# Shaping a minibinder against ribosomal protein uL23

Our target is large ribosomal subunit protein uL23 from Mycolicibacterium smegmatis: ATITDPRDIILAPVISEKSYGLIEDNVYTFVVHPDSNKTQIKIAIEKIFDVKVDSVNTANRQGKRKRTRTGFGKRKSTKRAIVKLAAGSKPIDLFGAPA

We start from this 86-residue minibinder: SPDEEREMRLTLRAFKRLVRRLRRKVRRGASEAELERILFMMVLIYRPIRASGYEEIRRELYREVREFARDPEAREWYERFMREVQ

Folding the sequences together gives this model.
């Protein structure tokens, strides 16, 4: 199988005004391992969160010095995944229901 | 910037909700797999909040973790969380 450890594929959620607004549409954005592909990302999300994924779109980001406030010059390419859950899938529990 | 601070505040709100959900699910006897999913998300979003440099947001983050630490019903999960974020 091509599945690697899901925890090595899904590195962080992307939480911004844009990505936060898409959650109502069951669309979630993650930082993912740069060597991952759409199939691996889909499988990782489904396994980690117990959801059904409709589609994955990926985008690569060139790292910029914006992250280096210390001046250490870390340059790191990142890969983002835009994950749409299938109709009827339960949501990913990033935000939970309010009390 | 104001946009970055707002995004970090949204992320802090998500962390608070995940902690509440974890604690509730522990009391309800949720499966270890479900609790591990929540813990995983808590770890993933804790780190960027801590690194953000926004003092008030970090102070609120640490307060939330202290509240989590004081919950005896969730003690095992607090200890697992701390091991992951050290």
């Amino acid at each position: 199988a091509t599945i690697t450890d899901p925890r090595d594929i899904i590195l962080a959620p992307v939480i911004s005004e844009k990505s936060y607004g898409l959650i109502e549409d069951n669309v979630y954005t993650f930082v993912v391992h740069p060597d991952s592909n759409k199939t691996q990302i889909k499988i990782a999300i489904e396994k980690i969160f117990d959801v059904k994924v409709d589609s994955v779109n990926t985008a690569n980001r060139q790292g910029k010095r914006k992250r280096t406030r210390t001046g250490f010059g870390k340059r790191k390419s990142t890969k983002r995944a835009i994950v749409k859950l299938a109709a009827g899938s339960k949501p990913i529990d990033l935000f939970g229901a309010p009390a | 910037s104001p946009d970055e601070e707002r995004e970090m505040r949204l992320t802090l709100r998500a962390f608070k909700r995940l902690v509440r959900r974890l604690r509730r699910k522990v009391r309800r006897g949720a499966s270890e797999a479900e609790l591990e999913r929540i813990l995983f998300m808590m770890v993933l979003i804790y780190r960027p909040i801590r690194a953000s440099g926004y003092e008030e947001i970090r102070r609120e983050l640490y307060r939330e973790v202290r509240e989590f630490a004081r919950d005896p019903e969730a003690r095992e999960w607090y200890e697992r969380f701390m091991r992951e974020v050290q």

The structures and effects we discuss come from a structural model, so they are plausible predictions that no experiment has checked.

Let's look at the site. The binder's first helix lies against target Ile15 through Glu17, Tyr20, and the loop carrying Asp93, Leu94 and Phe95. Its second helix covers target strand residues Leu11 and Pro13, along with helical Arg7, Ile48 and Phe49. We compare each mutant with the baseline, the best design so far.

## Mutant 1

We change glutamate 7 to leucine, phenylalanine 40 to aspartate and leucine 44 to glycine, and predicted affinity is lower. The original residues touch target Ser16, Arg7, Ile48, Leu11 and Pro13, but the mutant cannot be placed reliably. Lost hydrophobic cover is a plausible cause, though we cannot separate the edits. We keep the starting design.

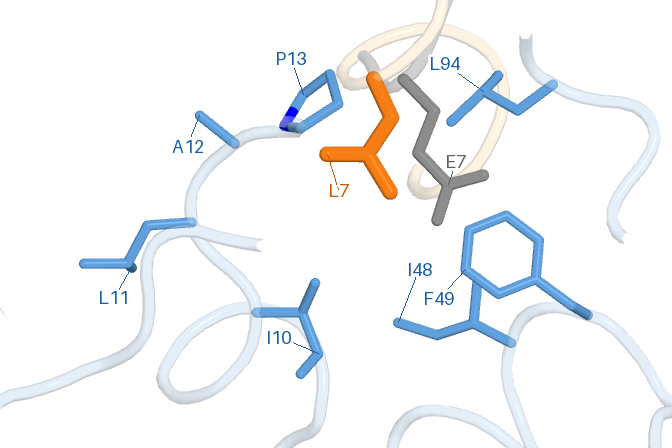
Glutamate 7 to leucine, with the old binder overlaid on the new pose: old side chain gray, new orange, and target residues, including Pro13 and Phe49, blue. These views use one predicted model apiece and draw its polar contacts as dashes; the text follows the consensus of the predictions, so the two can differ.

## Mutant 2

Arginine 13 to leucine, in the first helix, leaves predicted affinity about the same. Neither side chain holds a consistent contact with the target, which may explain the indifference. The baseline stands.

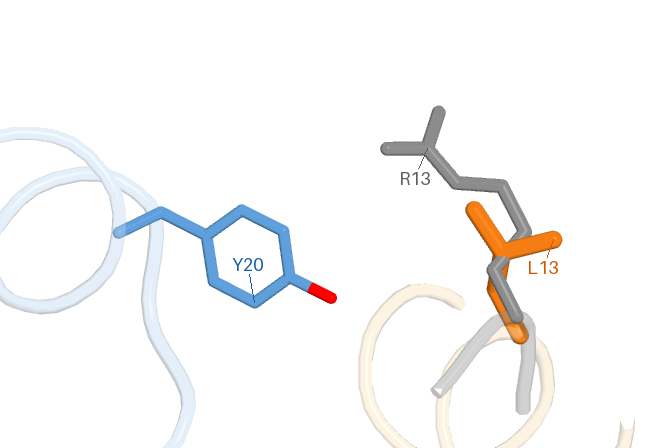
Arginine 13 to leucine, shown with target Tyr20.

## Mutant 3

Leucine 18 to asparagine is predicted to improve binding. In the first helix, leucine rests against target Leu94, whereas asparagine hydrogen-bonds to that residue's backbone. Binder Pro48 also gains contact with target Ala12. Exposed loop backbone may suit a polar neighbor, and we carry Asn18 forward.

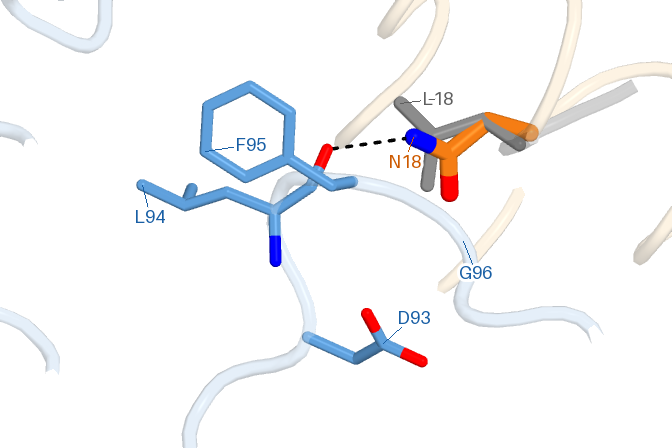
Leucine 18 to asparagine, with target Asp93 through Gly96.

## Mutant 4

With methionine 41 to tyrosine, the design is predicted to bind more weakly. Methionine, in the second helix, sits against target Phe49 and Leu94. Tyrosine trades Phe49 for target Pro13 and Phe95, and the binder shifts, its Ala14 losing Phe95. The ring is probably too bulky, and we leave it behind.

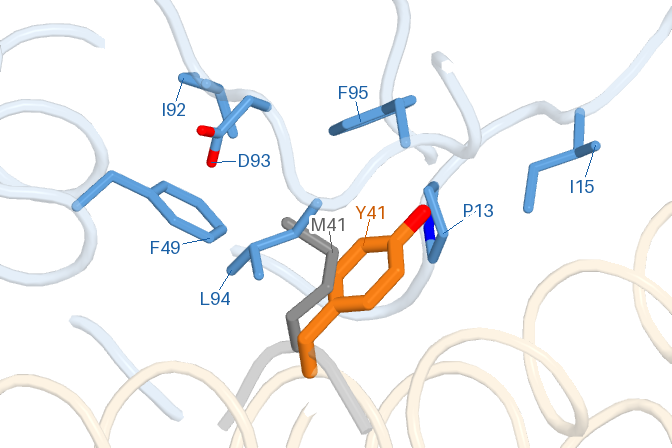
Methionine 41 to tyrosine, with target Pro13, Phe49, Leu94 and Phe95.

## Mutant 5

Asparagine 18 to serine is predicted to be harmless, with no real gain. Serine only grazes target Leu94 and lacks the backbone hydrogen bond, while binder Arg17 gains one to target Gly96. Being small and polar may therefore matter more than that particular bond. Asn18 stays.

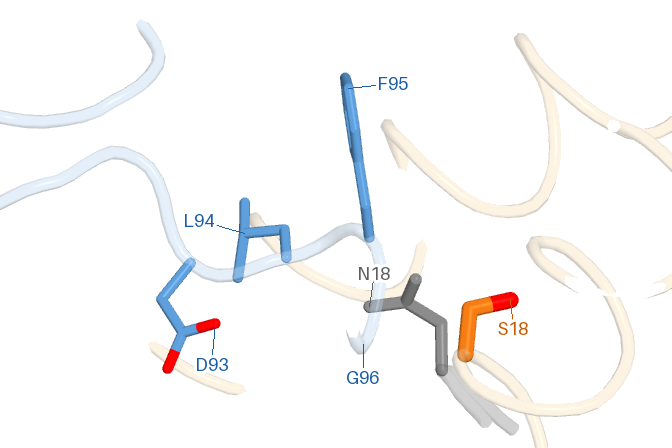
Asparagine 18 to serine, with target Asp93 through Gly96.

## Mutant 6

Changing methionine 41 to isoleucine makes predicted affinity slightly higher. Both residues touch target Phe49 and Leu94, and binder Phe40 now reaches Phe49 too. A compact, branched side chain may let the helix settle against this hydrophobic patch. Ile41 joins the baseline.

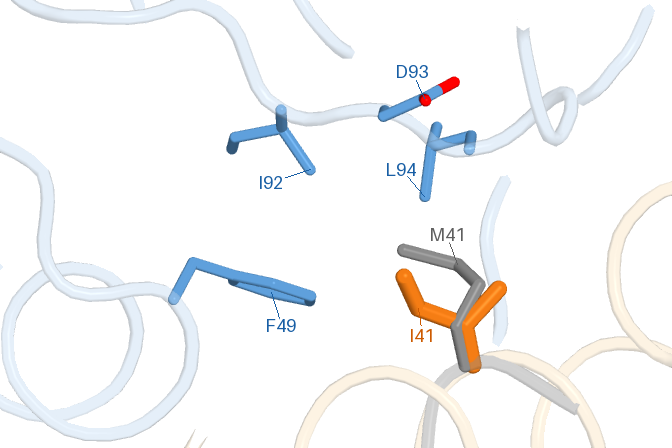
Methionine 41 to isoleucine, with target Phe49 and Leu94.

## Mutant 7

Arginine 37 to asparagine is predicted to impair binding. From the second helix, arginine lies across target Ile48 and Phe49, while asparagine merely brushes Ile48. That reach seems to outweigh any repulsion from nearby target Lys90, and we retain Arg37.

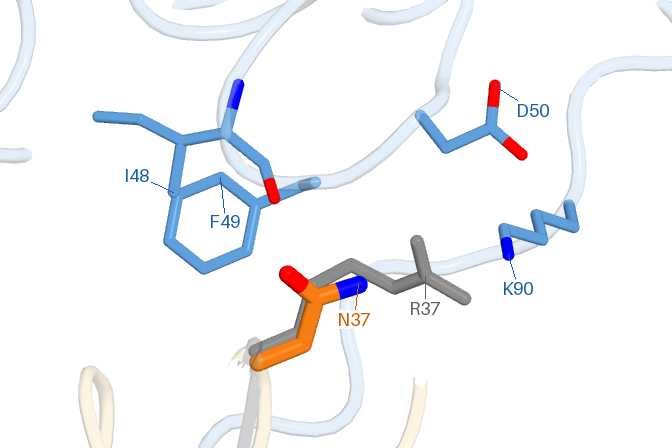
Arginine 37 to asparagine, with target Ile48, Phe49 and Lys90.

## Mutant 8

After leucine 44 to phenylalanine, predicted affinity is far lower. The ring keeps leucine's contacts with target Ile10 through Pro13 and adds Phe30 and Leu94. Yet binder Arg6 loses its salt bridge to target Glu17, and binder Arg21 its hydrogen bond to target Asp93. Extra bulk under the second helix may disturb the first. Leu44 remains.

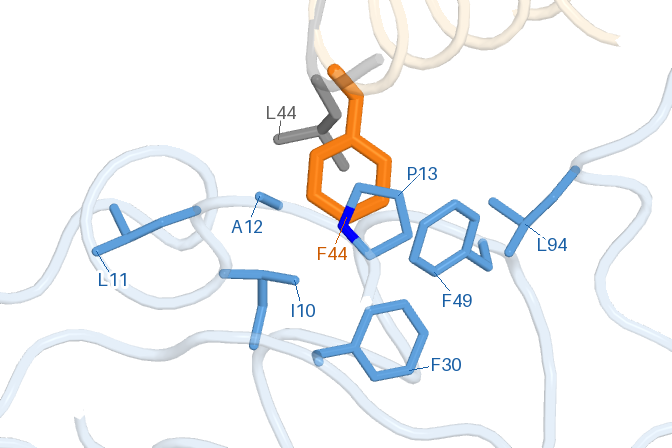
Leucine 44 to phenylalanine, with target Ile10 through Pro13, Phe30 and Leu94.

## Mutant 9

Here we combine threonine 11 to asparagine, arginine 17 to valine and phenylalanine 40 to glutamate. The mutant is less likely to bind, by the model. Asn11 adds a hydrogen bond to the backbone of target Ile15, and Val17 preserves contact with target Phe95 and Gly96. Glu40 forms a salt bridge with target Arg7 but abandons Ile48 and Phe49. The polar gains may not repay the lost packing, and we adopt none of these edits.

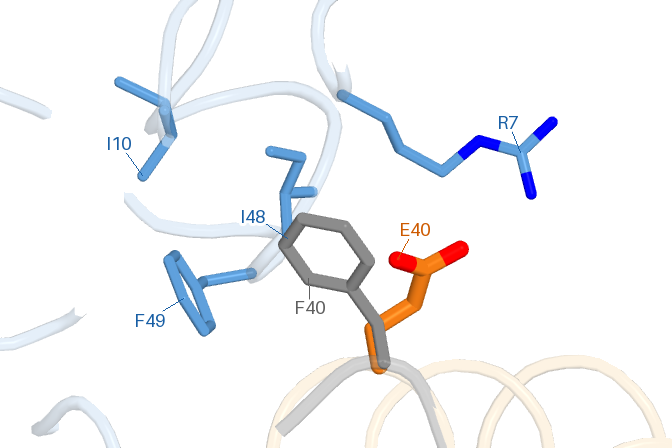
Phenylalanine 40 to glutamate, with target Arg7, Ile48 and Phe49.

## Mutant 10

Arginine 6 to alanine leaves predicted binding essentially unchanged. The first helix loses its salt bridge to target Glu17, so that pairing looks dispensable, as solvent-exposed salt bridges often are. We keep the baseline.

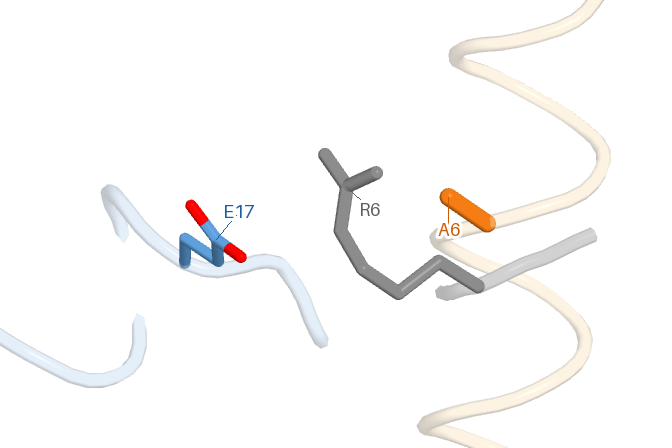
Arginine 6 to alanine, with target Glu17.

## Mutant 11

Asparagine 18 to histidine is predicted to be harmful. The hydrogen bond moves from the backbone of target Leu94 to that of Asp93, the binder shifts, and its Arg21 loses its own bond to that backbone. Histidine may be too large here, so we stay with asparagine.

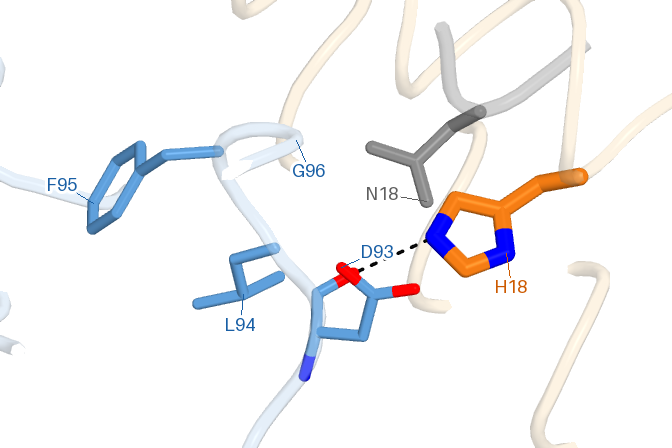
Asparagine 18 to histidine, with target Asp93 and Leu94.

## Mutant 12

Together, threonine 11 to tyrosine, isoleucine 41 to leucine and tyrosine 54 to phenylalanine give a mutant predicted to bind more tightly. Where threonine touches only target Ile15, Tyr11 stretches from the first helix across Pro13, Val14 and Ile15, hydrogen-bonding to the backbones of Pro13 and Ile15. Leu41 keeps target Leu94 but loses Phe49, and binder loop position 54 makes no lasting contact either way. Tyr11 is a tempting explanation, but no mutant isolates it. All three go forward.

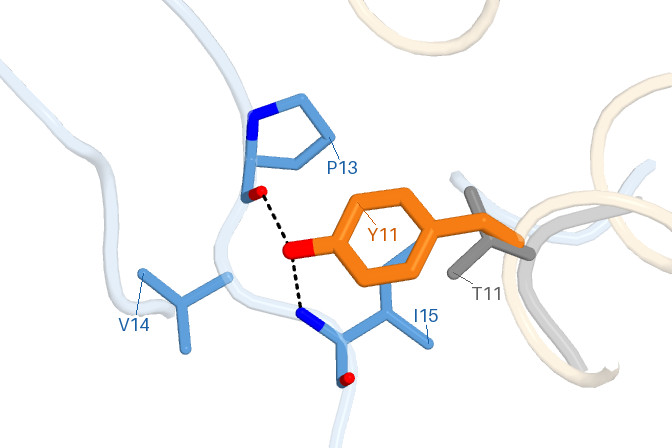
Threonine 11 to tyrosine, with target Pro13, Val14 and Ile15.

## Mutant 13

We change tyrosine 11 to phenylalanine, alanine 14 to valine and asparagine 18 to leucine, and the design is predicted to bind far more weakly. No dependable arrangement emerges, so we reason from the baseline. Positions 11 and 18 lose the polar groups that can bond to target backbone, and valine may crowd target Phe95. Any of these could contribute, and none is kept.

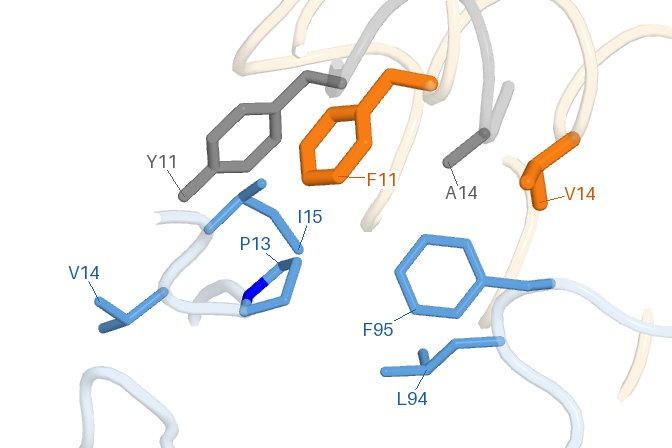
Tyrosine 11 to phenylalanine and alanine 14 to valine, with target Pro13, Ile15 and Phe95.

## Mutant 14

Glutamate 7 to leucine, phenylalanine 40 to tyrosine and leucine 41 to methionine are jointly predicted to impair binding severely. Tyr40 adds a hydrogen bond to the backbone of target Ile10, and Met41 reaches target Phe49. However, position 7 gives up target Ser16, binder Leu10 loses target Ile15 and Ser16, and binder Tyr11 loses target Val14. Loosening of the first helix may outweigh the gains. The baseline holds.

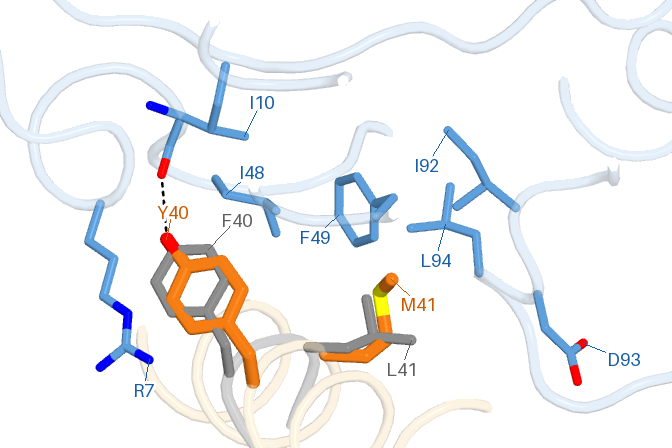
Phenylalanine 40 to tyrosine and leucine 41 to methionine, with target Ile10, Phe49 and Leu94.

## Mutant 15

Arginine 17 to glycine is predicted to be slightly helpful. Arginine leans on target Phe95, while glycine hardly reaches Phe95 or Gly96. The contacts don't explain the gain, and glycine usually destabilizes a helix. Still, Gly17 enters the baseline.

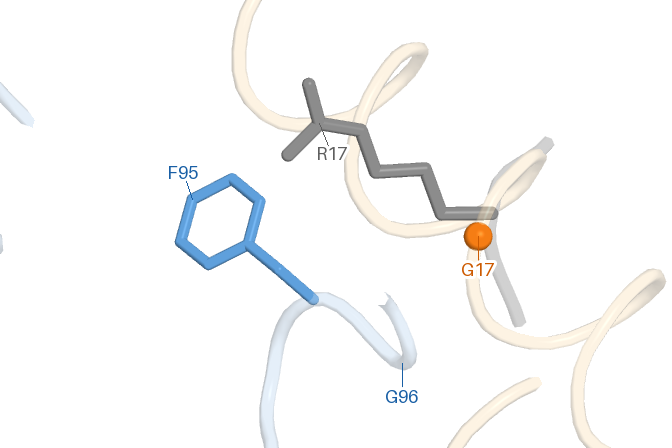
Arginine 17 to glycine, with target Phe95 and Gly96.

## Mutant 16

With glutamate 7 to tryptophan, arginine 13 to phenylalanine and isoleucine 45 to leucine, predicted affinity is slightly higher. Glutamate only skims target Ile15 and Ser16, while tryptophan covers both, plus Glu17 and Tyr20. Position 13, by now touching target Phe95, keeps that partner, and position 45 keeps target Pro13. The broader coverage may help, and we take all three edits.

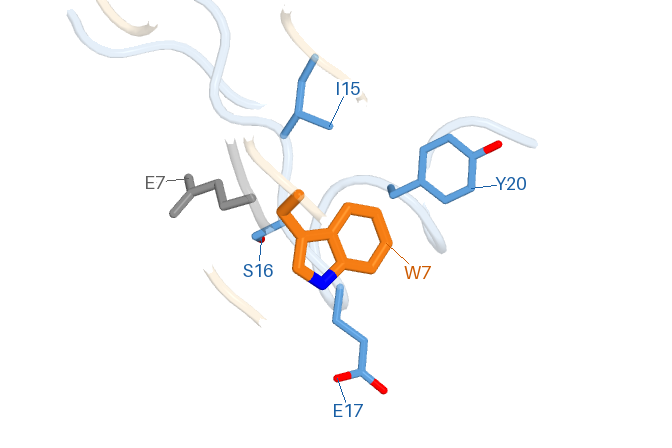
Glutamate 7 to tryptophan, with target Ile15, Ser16, Glu17 and Tyr20.

## Mutant 17

Tryptophan 7 to glutamate makes predicted affinity slightly lower. Contact at this position shrinks to target Ser16 alone, and binder Leu10 loses target Tyr20. This reversal isolates position 7 and supports a modest contribution from the large ring. Trp7 stays.

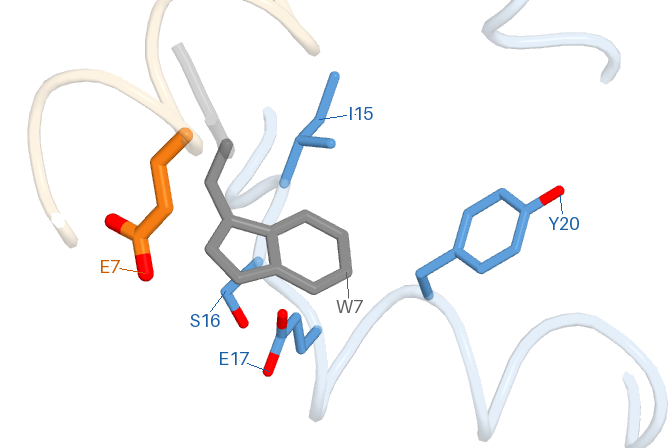
Tryptophan 7 to glutamate, with target Ile15, Ser16, Glu17 and Tyr20.

## What this target wants

Mutant 16 is our best design, predicted to bind far more tightly than the start: SPDEERWMRLYLFAFKGNVRRLRRKVRRGASEAELERILFLMVLLYRPIRASGFEEIRRELYREVREFARDPEAREWYERFMREVQ

It carries Trp7, Tyr11, Phe13, Gly17, Asn18, Leu41, Leu45 and Phe54, and its interface is modelled with confidence.

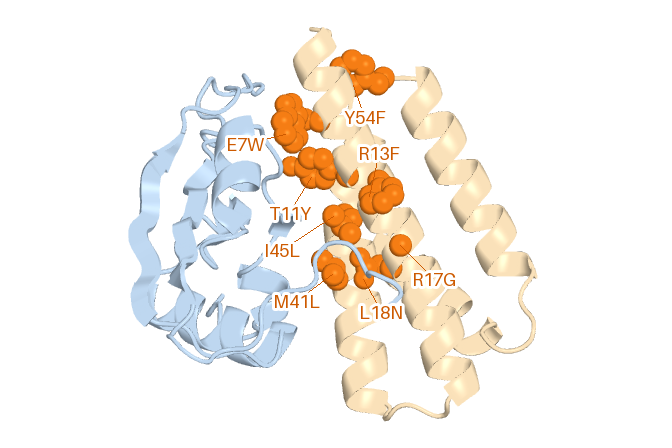
The final complex, with the target pale blue, the binder pale orange, and side chains that differ from the start as orange spheres.

On the binder's first helix, the predictions favor a broad aromatic at position 7, against target Ile15 through Glu17 and Tyr20, and a small polar residue at 18, beside the backbone of target Leu94. They also favor designs with Tyr11 bonding to the backbones of target Pro13 and Ile15, though that evidence comes from combined edits. Binder Leu10, Phe13 and Ala14 surround target Phe95, while binder Arg21 pairs with target Asp93.

On the second helix, they favor closely fitted packing: arginine's reach at 37, a medium aliphatic side chain at 41, and leucine at 44. Phenylalanine seems to suit 40, although it is only ever changed alongside other positions.

The predictions argue against rings at 18, 41 and 44, against shortening 37, and against buying a new hydrogen bond or salt bridge at the cost of existing packing.